# Tuning an antibody against a bacterial cold-shock protein

The site on this bacterial cold-shock protein posed a mixed chemical problem. Its strands exposed aromatic rings, while the surrounding loops carried both acidic and basic side chains. A binder had to cover a partly hydrophobic surface while accommodating charges of both signs.

Target sequence: MKIGQVKWFNDAKGYGFIVADGEDTDVFVHFSQIVMDGFRTLKEGMRVQFEPQQHDRGVMALQVQVLDDAINAIN

Starting antibody Fv: VH: QVQLQESGPGLVKPSETLSLTCTVSGFSVSDHPWHWVRQAPGKGLEWLGVIRSGGRTKYNTPFTSRLTISVDTSKNQFSLKLSSVTAADTAVYYCARDREDSLDHWGQGTLVTVSS VL: EIVLTQSPDFQSVTPKEKVTITCRASQSIFKQVHWYQQKPDQSPKLLIKHDDELESGIPSRFSGSGSGTDFTLTINSLEAEDAATYYCQQDQNWRSTFGQGTKLEIK

Predicted structure:
Amino acid sequence: MKIGQVKWFNDAKGYGFIVADGEDTDVFVHFSQIVMDGFRTLKEGMRVQFEPQQHDRGVMALQVQVLDDAINAIN
Amino acid sequence: QVQLQESGPGLVKPSETLSLTCTVSGFSVSDHPWHWVRQAPGKGLEWLGVIRSGGRTKYNTPFTSRLTISVDTSKNQFSLKLSSVTAADTAVYYCARDREDSLDHWGQGTLVTVSS
Amino acid sequence: EIVLTQSPDFQSVTPKEKVTITCRASQSIFKQVHWYQQKPDQSPKLLIKHDDELESGIPSRFSGSGSGTDFTLTINSLEAEDAATYYCQQDQNWRSTFGQGTKLEIK
């Protein structure tokens, strides 16, 4: 598991990118890997935890979980 | 609105250090990644490097030993230093803003000539 | 390093015709390609970001598509002011590269 920050996410396309802390690697994230209730989305600057997986195109994120301190938690 | 302005000497002697500054207005230099790109006369665009908001840099491979990109948040500027220049470093130098991985704002460019 | 190869290097085109410029990446990428227009003695200008997203203020005759290794810029009805050099760019892993450029002239 790694921690990173959402670089950007496009709701209409259903994907975006994360940058892992201390790395230069762009990590592809598809909405289907976002672990949350309701509409699965991310916002720039959110802190996330994820499992990196290597692909021929680059690295992608599995099981993306938003860390509470990195989002506007409406509790 | 975002505006970028390159400044620095237009003429540099061989073996010396090329030094340029990009002054940013409309946004804090801390809020975005910033790039340097150059273009030799009659040639295409060549990416030099980027500085991220935490100060982390990445340089194009041929320049890793000669290039330094830095930021001055108090002046809202970022800078380029390229050491040991030769005539091959003659080019127009652009600074550019990174927004969501694309370069959406560019300075007007400044020609630097490396000549005796 | 990811090399971007554009085609053609140069094209002379009649106004109102459709123009297609291609950009091929040396390896398949998750990241997208961005397209820039540069007129003589001017700075590059962003046209298309993320393969197919038109930048604000850019005419709708410009469009983009592609994925993986093959990317295209299309000008559906060329206008005289579209005479310029066009560049594709990728930025995977904070290491950007540009294509060599495609120069369009108007007949």

All structures and binding effects described here were computed rather than measured, and they may be mistaken. HC and LC denote the binder's heavy and light chains, each numbered sequentially rather than by an antibody scheme. Every trial made one edit to the parent sequence, meaning the best design up to that point.

## 1. HC S30G

HC Ser30, in CDR-H1, had no lasting contact with the target. The S30G variant was predicted to bind on par with the parent sequence and was not kept. Glycine made no steady contact either, suggesting that this side chain mattered little to the interface.

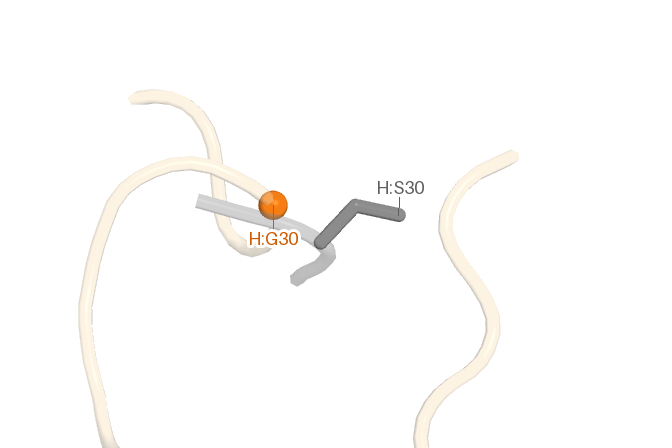
HC S30G is shown with the old residue in gray and the new in orange, with no target residue (blue in other close-ups) near enough to draw. Throughout, dashed lines are the polar contacts of just the one model drawn; some don't hold up in repeat predictions, and the text doesn't count them.

## 2. LC F30S

LC Phe30, in CDR-L1, nestled against target Phe17, Phe28, His55 and the stretch from Arg57 to Met60, and formed a backbone hydrogen bond with Arg57. Once F30S was made, the binder was expected to grip far more loosely than the parent sequence, and the edit was dropped.

Serine touched only target Arg57, bonding to its backbone, while LC Ser28 and Gln92 lost their hydrogen bonds to that residue. A small polar group probably could not replace a ring covering a hydrophobic patch.

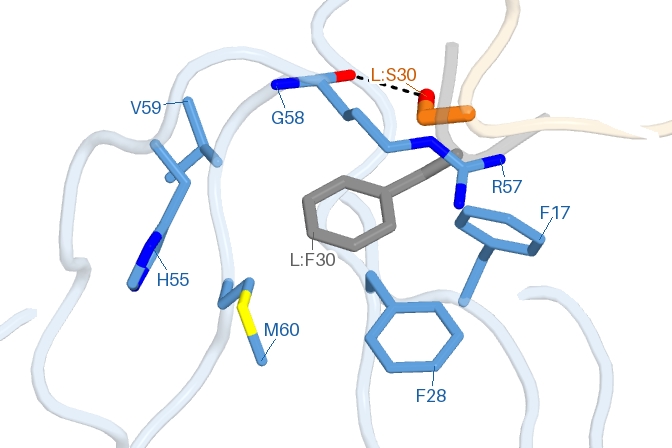
LC F30S is shown with target Phe17, Phe28, His55 and Arg57 through Met60.

## 3. HC R56I

HC Arg56, in CDR-H2, formed a salt bridge with target Asp24 and a hydrogen bond to the backbone of Gly22. For the R56I variant, predicted affinity fell relative to the parent sequence, so arginine stayed.

Isoleucine found no steady partner. It presumably lacked the reach, charge and hydrogen-bond donors that this acidic loop called for.

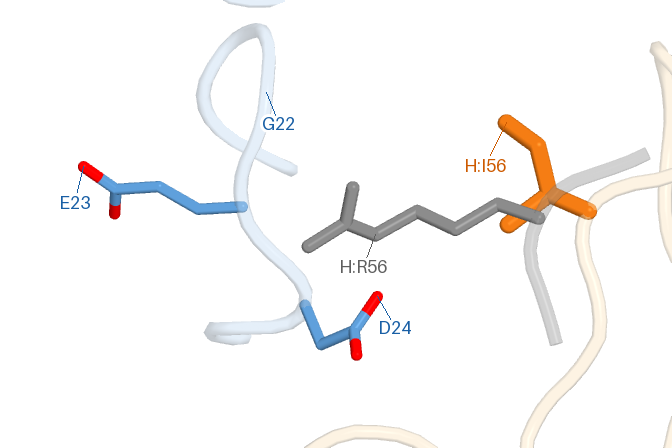
HC R56I is shown with target Gly22, Glu23 and Asp24.

## 4. LC W94N

LC Trp94, in CDR-L3, lay against target Lys7 and Asp24. The W94N variant showed poorer modelled binding than the parent sequence and was set aside.

Asparagine hydrogen-bonded to target Lys7 and the Asp24 backbone, but the packing disappeared, as did the salt bridge from HC Arg52 to Asp24. New hydrogen bonds must compete with water, and these apparently did not repay the losses.

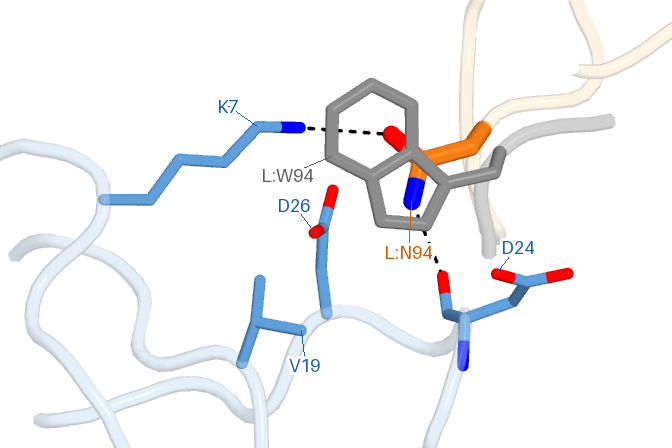
LC W94N is shown with target Lys7, Val19, Asp24 and Asp26.

## 5. HC E100Q

HC Glu100, in CDR-H3, rested on target Trp8, with its negative charge close to that of target Glu44. After E100Q, the interface was predicted to be more stable, and this variant became the parent sequence.

Glutamine kept the Trp8 contact and hydrogen-bonded to Glu44, which also gained a salt bridge from HC Arg99. Replacing a carboxylate with a similarly shaped amide probably relieved repulsion without sacrificing packing.

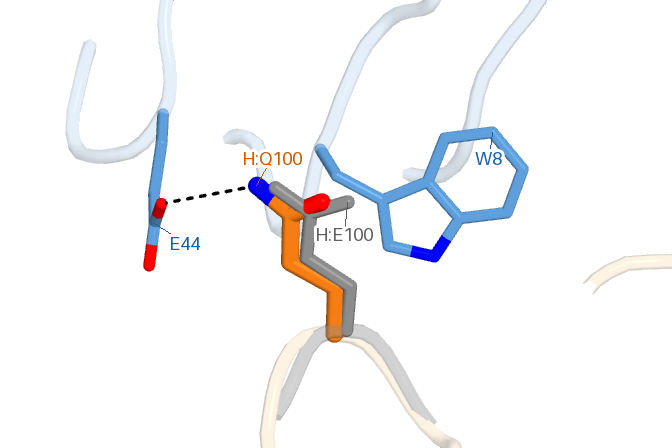
HC E100Q is shown with target Trp8 and Glu44.

## 6. HC R56Y

HC Arg56 still bonded to target Gly22 and Asp24, and now also leaned on Glu23. With R56Y, binding was expected to decrease relative to the parent sequence, and the edit was discarded.

Tyrosine, like isoleucine, made no persistent contact. Neither bulk nor a hydroxyl group seemed able to stand in for a long, positively charged side chain.

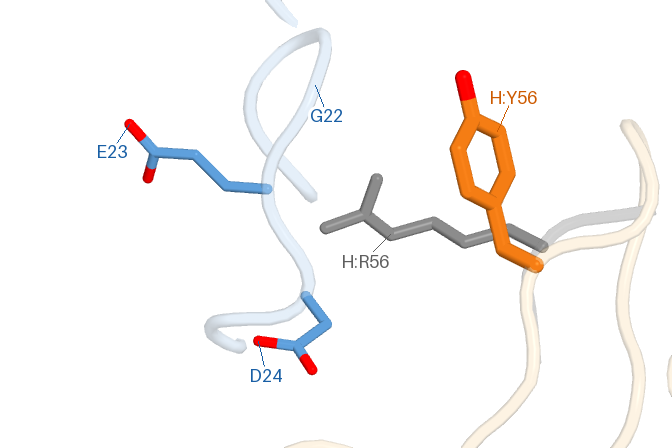
HC R56Y is shown with target Gly22, Glu23 and Asp24.

## 7. LC W94H

This edit put a smaller ring where LC Trp94 met target Lys7 and Asp24. The W94H variant was predicted to bind about as well as the parent sequence, which was retained.

Histidine packed against target Lys7, Val19 and Asp24, and hydrogen-bonded to Lys7 and the Asp24 backbone. Asparagine had made the same bonds without the packing, so a ring's contact surface was probably the useful feature.

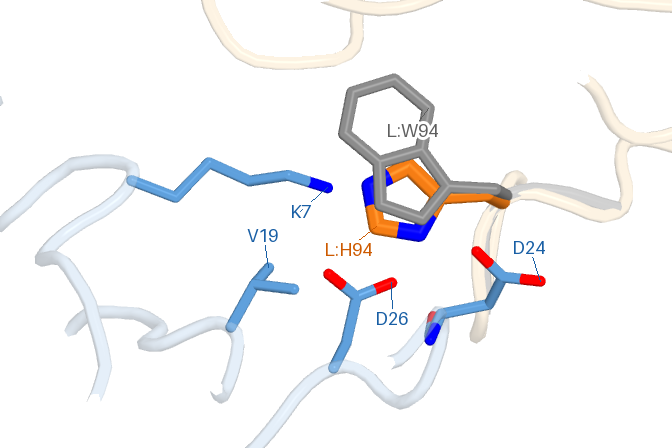
LC W94H is shown with target Lys7, Val19, Asp24 and Asp26.

## 8. HC R52T

HC Arg52, in CDR-H2, paired with the charge of target Asp24 and hydrogen-bonded to the Glu23 backbone. Once R52T was made, the modelled binder held the target more loosely than the parent sequence did, and arginine was kept.

Threonine had no steady contact. As at HC position 56, the acidic loop appeared to reward length and positive charge, even with other basic residues nearby.

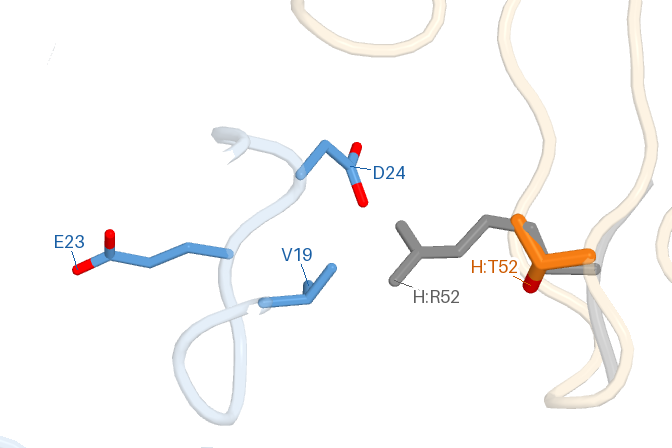
HC R52T is shown with target Val19, Glu23 and Asp24.

## 9. HC Q100R

HC Gln100 sat against target Trp8 and hydrogen-bonded to Glu44. For the Q100R variant, computed affinity stayed level with the parent sequence, so glutamine remained.

Arginine preserved the Trp8 packing but formed neither a hydrogen bond nor a salt bridge with Glu44. This suggested that the earlier gain owed more to removing a negative charge than to glutamine's hydrogen bond.

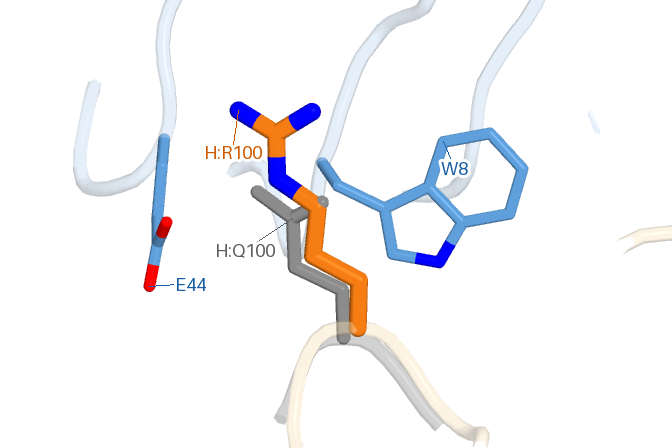
HC Q100R is shown with target Trp8 and Glu44.

## 10. HC D101E

HC Asp101, in CDR-H3, lay against target Lys7 in a salt bridge and hydrogen-bonded to Trp8. The D101E variant showed weaker predicted binding than the parent sequence and was not adopted.

Glutamate kept those interactions and added packing against Trp8, but its charge came close to target Asp26. The extra methylene group probably cost more in repulsion than it earned in contact.

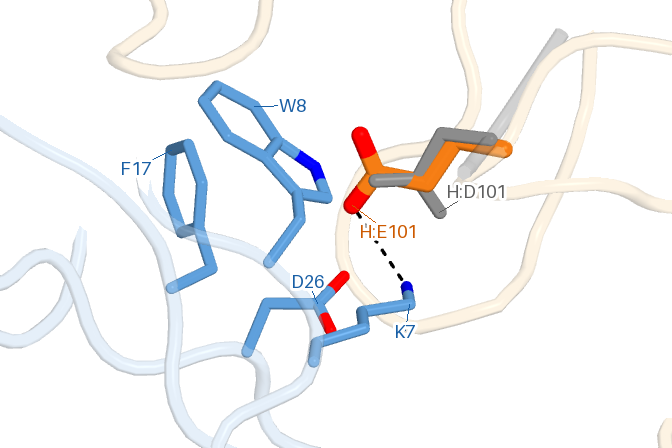
HC D101E is shown with target Lys7, Trp8, Phe17 and Asp26.

## 11. LC N93Y

LC Asn93, in CDR-L3, held target Asp26 through hydrogen bonds involving the backbone of each residue. After N93Y, the modelled interface was far less stable, and the parent sequence stood.

Tyrosine lost those bonds and only grazed target Asp24, Thr25, Arg57 and Gly58. Target Asp26 gained a hydrogen bond from LC Trp94 but now lay near the like charge of HC Asp101. The bulky ring seemed to have upset a close polar fit.

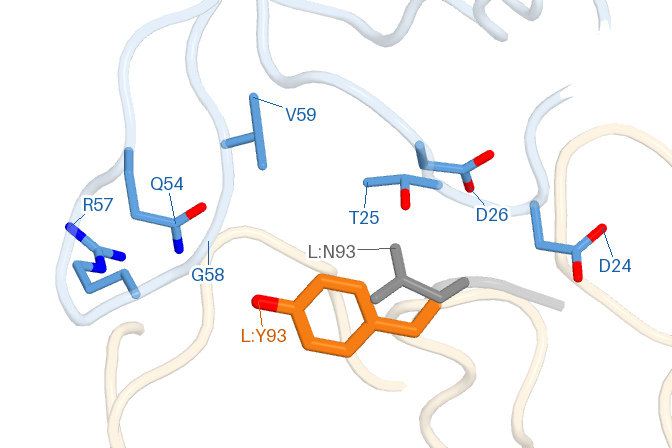
LC N93Y is shown with target residues including Asp24, Thr25, Asp26, Arg57 and Gly58.

## 12. HC Q100F

This edit placed a ring where HC Gln100 touched target Trp8 and bonded to Glu44. With Q100F, binding was expected to fall below that of the parent sequence, so the edit was dropped.

Phenylalanine packed against both residues but offered no hydrogen bond. Its nonpolar ring may have screened Glu44 from water without compensation, a cost that glutamine and arginine would have avoided.

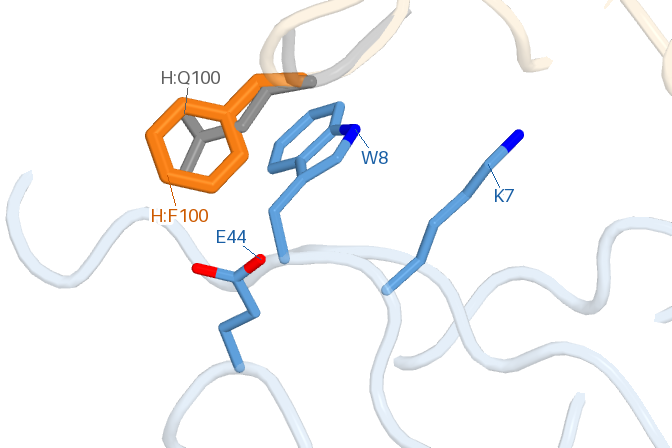
HC Q100F is shown with target Lys7, Trp8 and Glu44.

## 13. LC I29T

LC Ile29, in CDR-L1, only brushed target Arg57. The I29T variant was predicted to bind more strongly than the parent sequence, and the edit was carried forward alongside HC E100Q.

Threonine's contact was equally faint and did not explain the gain. Nearby, LC Lys31 gained packing against target Tyr15, while LC Gln32 met target Phe17 and hydrogen-bonded to Asp26. HC Arg52 and Arg56, however, lost contacts along target Gly22 and Glu23. The edit may have acted indirectly, by letting CDR-L1 settle differently.

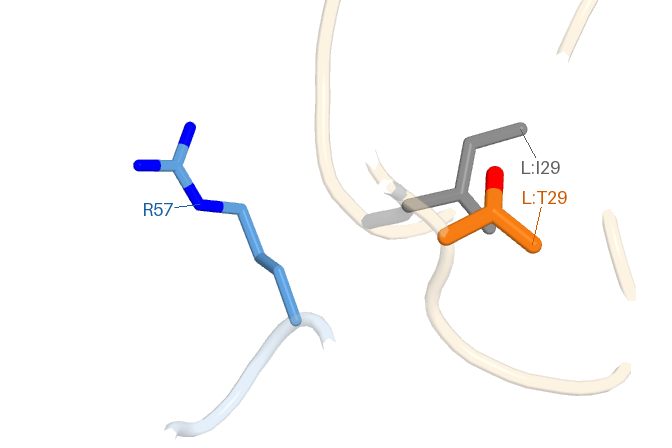
LC I29T is shown with target Arg57.

## 14. HC S30G

In the updated parent sequence, HC Ser30 still had no steady target partner. Once S30G was made, the binder was expected to grip about as tightly as before, and serine stayed. Glycine again made no lasting contact, consistent with a position outside the interface.

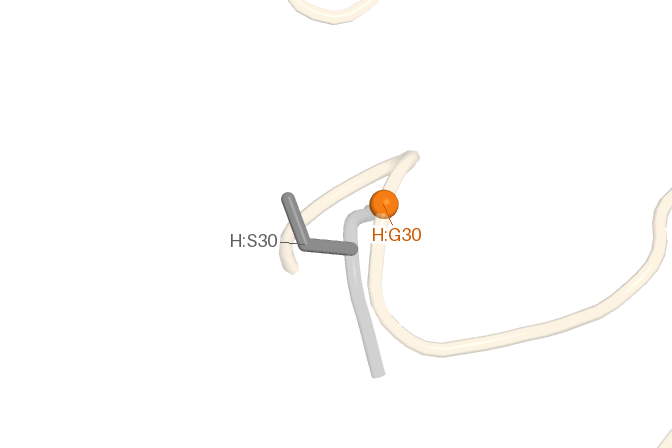
HC S30G is shown with no target residue near enough to draw.

## 15. LC F30W

LC Phe30 now rested on target Phe28 and Arg57. For the F30W variant, predicted affinity remained level with the parent sequence, and the edit was not kept.

Tryptophan also reached target His55, Gly58, Val59 and Met60, and LC Gln92 bonded to the Arg57 backbone, but LC Lys31 lost its packing against target Phe17. Phenylalanine apparently already supplied most of what a ring could offer here.

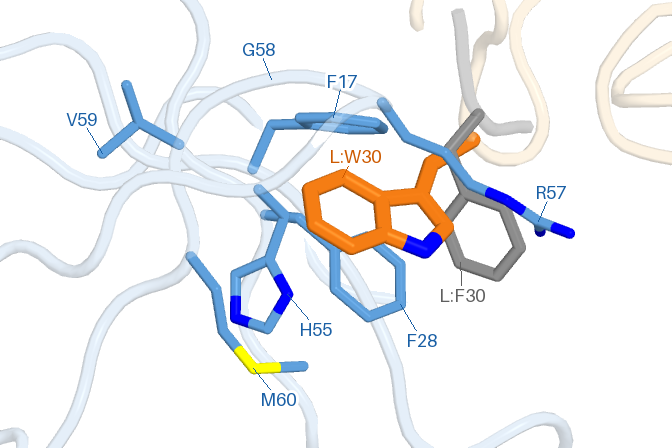
LC F30W is shown with target Phe17, Phe28, His55 and Arg57 through Met60.

## 16. HC Q100Y

At this stage HC Gln100 contacted only target Trp8. The Q100Y variant showed essentially unchanged computed binding, leaving the parent sequence in place.

Tyrosine lay against target Trp8 and Asn10. Among other shifts, LC Glu53 gained a salt bridge to target Lys13, while HC Arg52 lost its bridge to target Asp24, so gains and losses may have cancelled. Unlike phenylalanine, tyrosine did not press on target Glu44, which might explain why it was tolerated, although the parent sequences also differed.

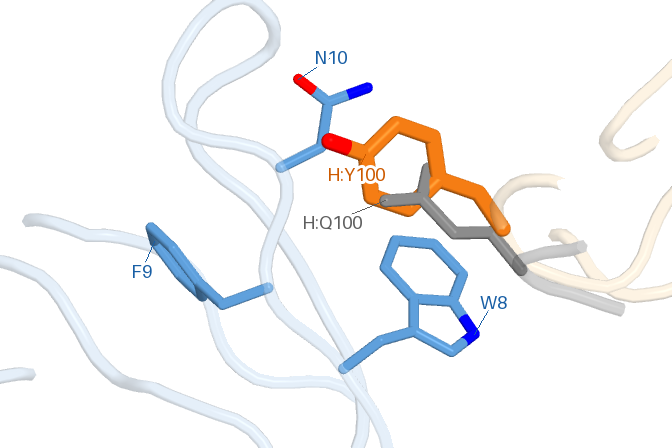
HC Q100Y is shown with target Trp8, Phe9 and Asn10.

## 17. LC Q92P

LC Gln92, in CDR-L3, now made only glancing contact with target Asp26. With Q92P, binding was expected to increase, and the variant became the parent sequence.

Proline's contact was just as slight, but LC Asp91 no longer sat near the like charge of target Asp26. HC Arg52, Arg56 and Arg99 regained bonds to target Glu23, Gly22 and Glu44, respectively, while LC Lys31 lost its packing on target Tyr15 and LC Gln32 its bond to Asp26. Proline restricts the backbone and may have favored a better-fitting loop shape.

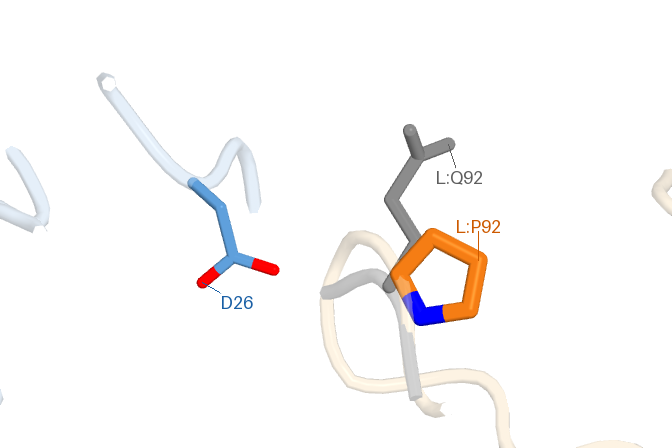
LC Q92P is shown with target Asp26.

## 18. LC F30Y

LC Phe30 now covered target Phe17, Phe28, Arg57, Gly58 and Met60. The F30Y variant was predicted to bind on par with the parent sequence, so phenylalanine remained.

Tyrosine touched the same residues, and its hydroxyl added no hydrogen bond. Together with the serine and tryptophan results, this pointed to the aromatic ring as the feature that mattered.

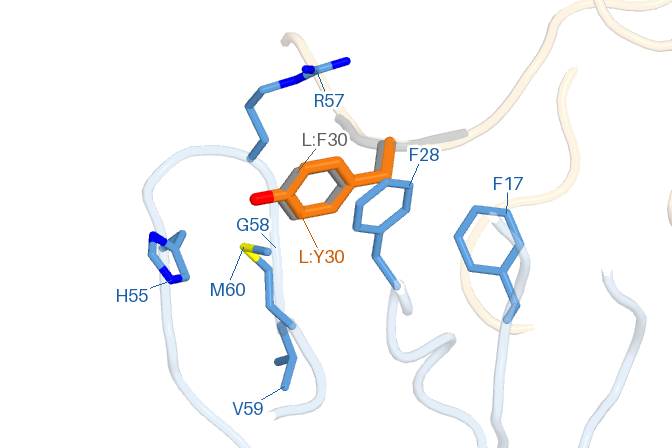
LC F30Y is shown with target Phe17, Phe28, His55 and Arg57 through Met60.

## What this target wanted from a binder

The best design combined HC E100Q, LC I29T and LC Q92P. It was predicted to bind far better than the starting antibody, with a confidently modelled interface.

Final sequence: VH: QVQLQESGPGLVKPSETLSLTCTVSGFSVSDHPWHWVRQAPGKGLEWLGVIRSGGRTKYNTPFTSRLTISVDTSKNQFSLKLSSVTAADTAVYYCARDRQDSLDHWGQGTLVTVSS VL: EIVLTQSPDFQSVTPKEKVTITCRASQSTFKQVHWYQQKPDQSPKLLIKHDDELESGIPSRFSGSGSGTDFTLTINSLEAEDAATYYCQQDPNWRSTFGQGTKLEIK

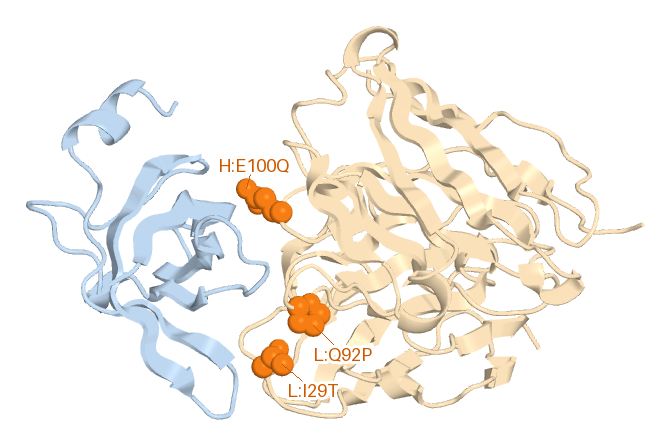
The final complex is shown with the target in pale blue, the binder in pale orange and the changed side chains as orange spheres.

The predictions favored an aromatic ring at LC position 30, over the patch around target Phe28, and tryptophan or histidine at LC position 94, against target Lys7 and Asp24. They favored arginines at HC positions 52 and 56 for the acidic loop around target Asp24. Compact polar residues suited the closer fits, with LC Asn93 against target Asp26 and HC Asp101 against target Lys7 and Trp8.

Predicted gains came from edits beside these anchors. HC position 100 did better without a negative charge near target Glu44, and arginine or tyrosine served about as well as glutamine. LC Thr29 and Pro92 helped while scarcely touching the target, perhaps by shaping their loops.

The predictions argued against trading the packing rings for small polar groups, removing the CDR-H2 arginines, lengthening HC Asp101, putting a bulky ring at LC position 93, or placing phenylalanine against target Glu44.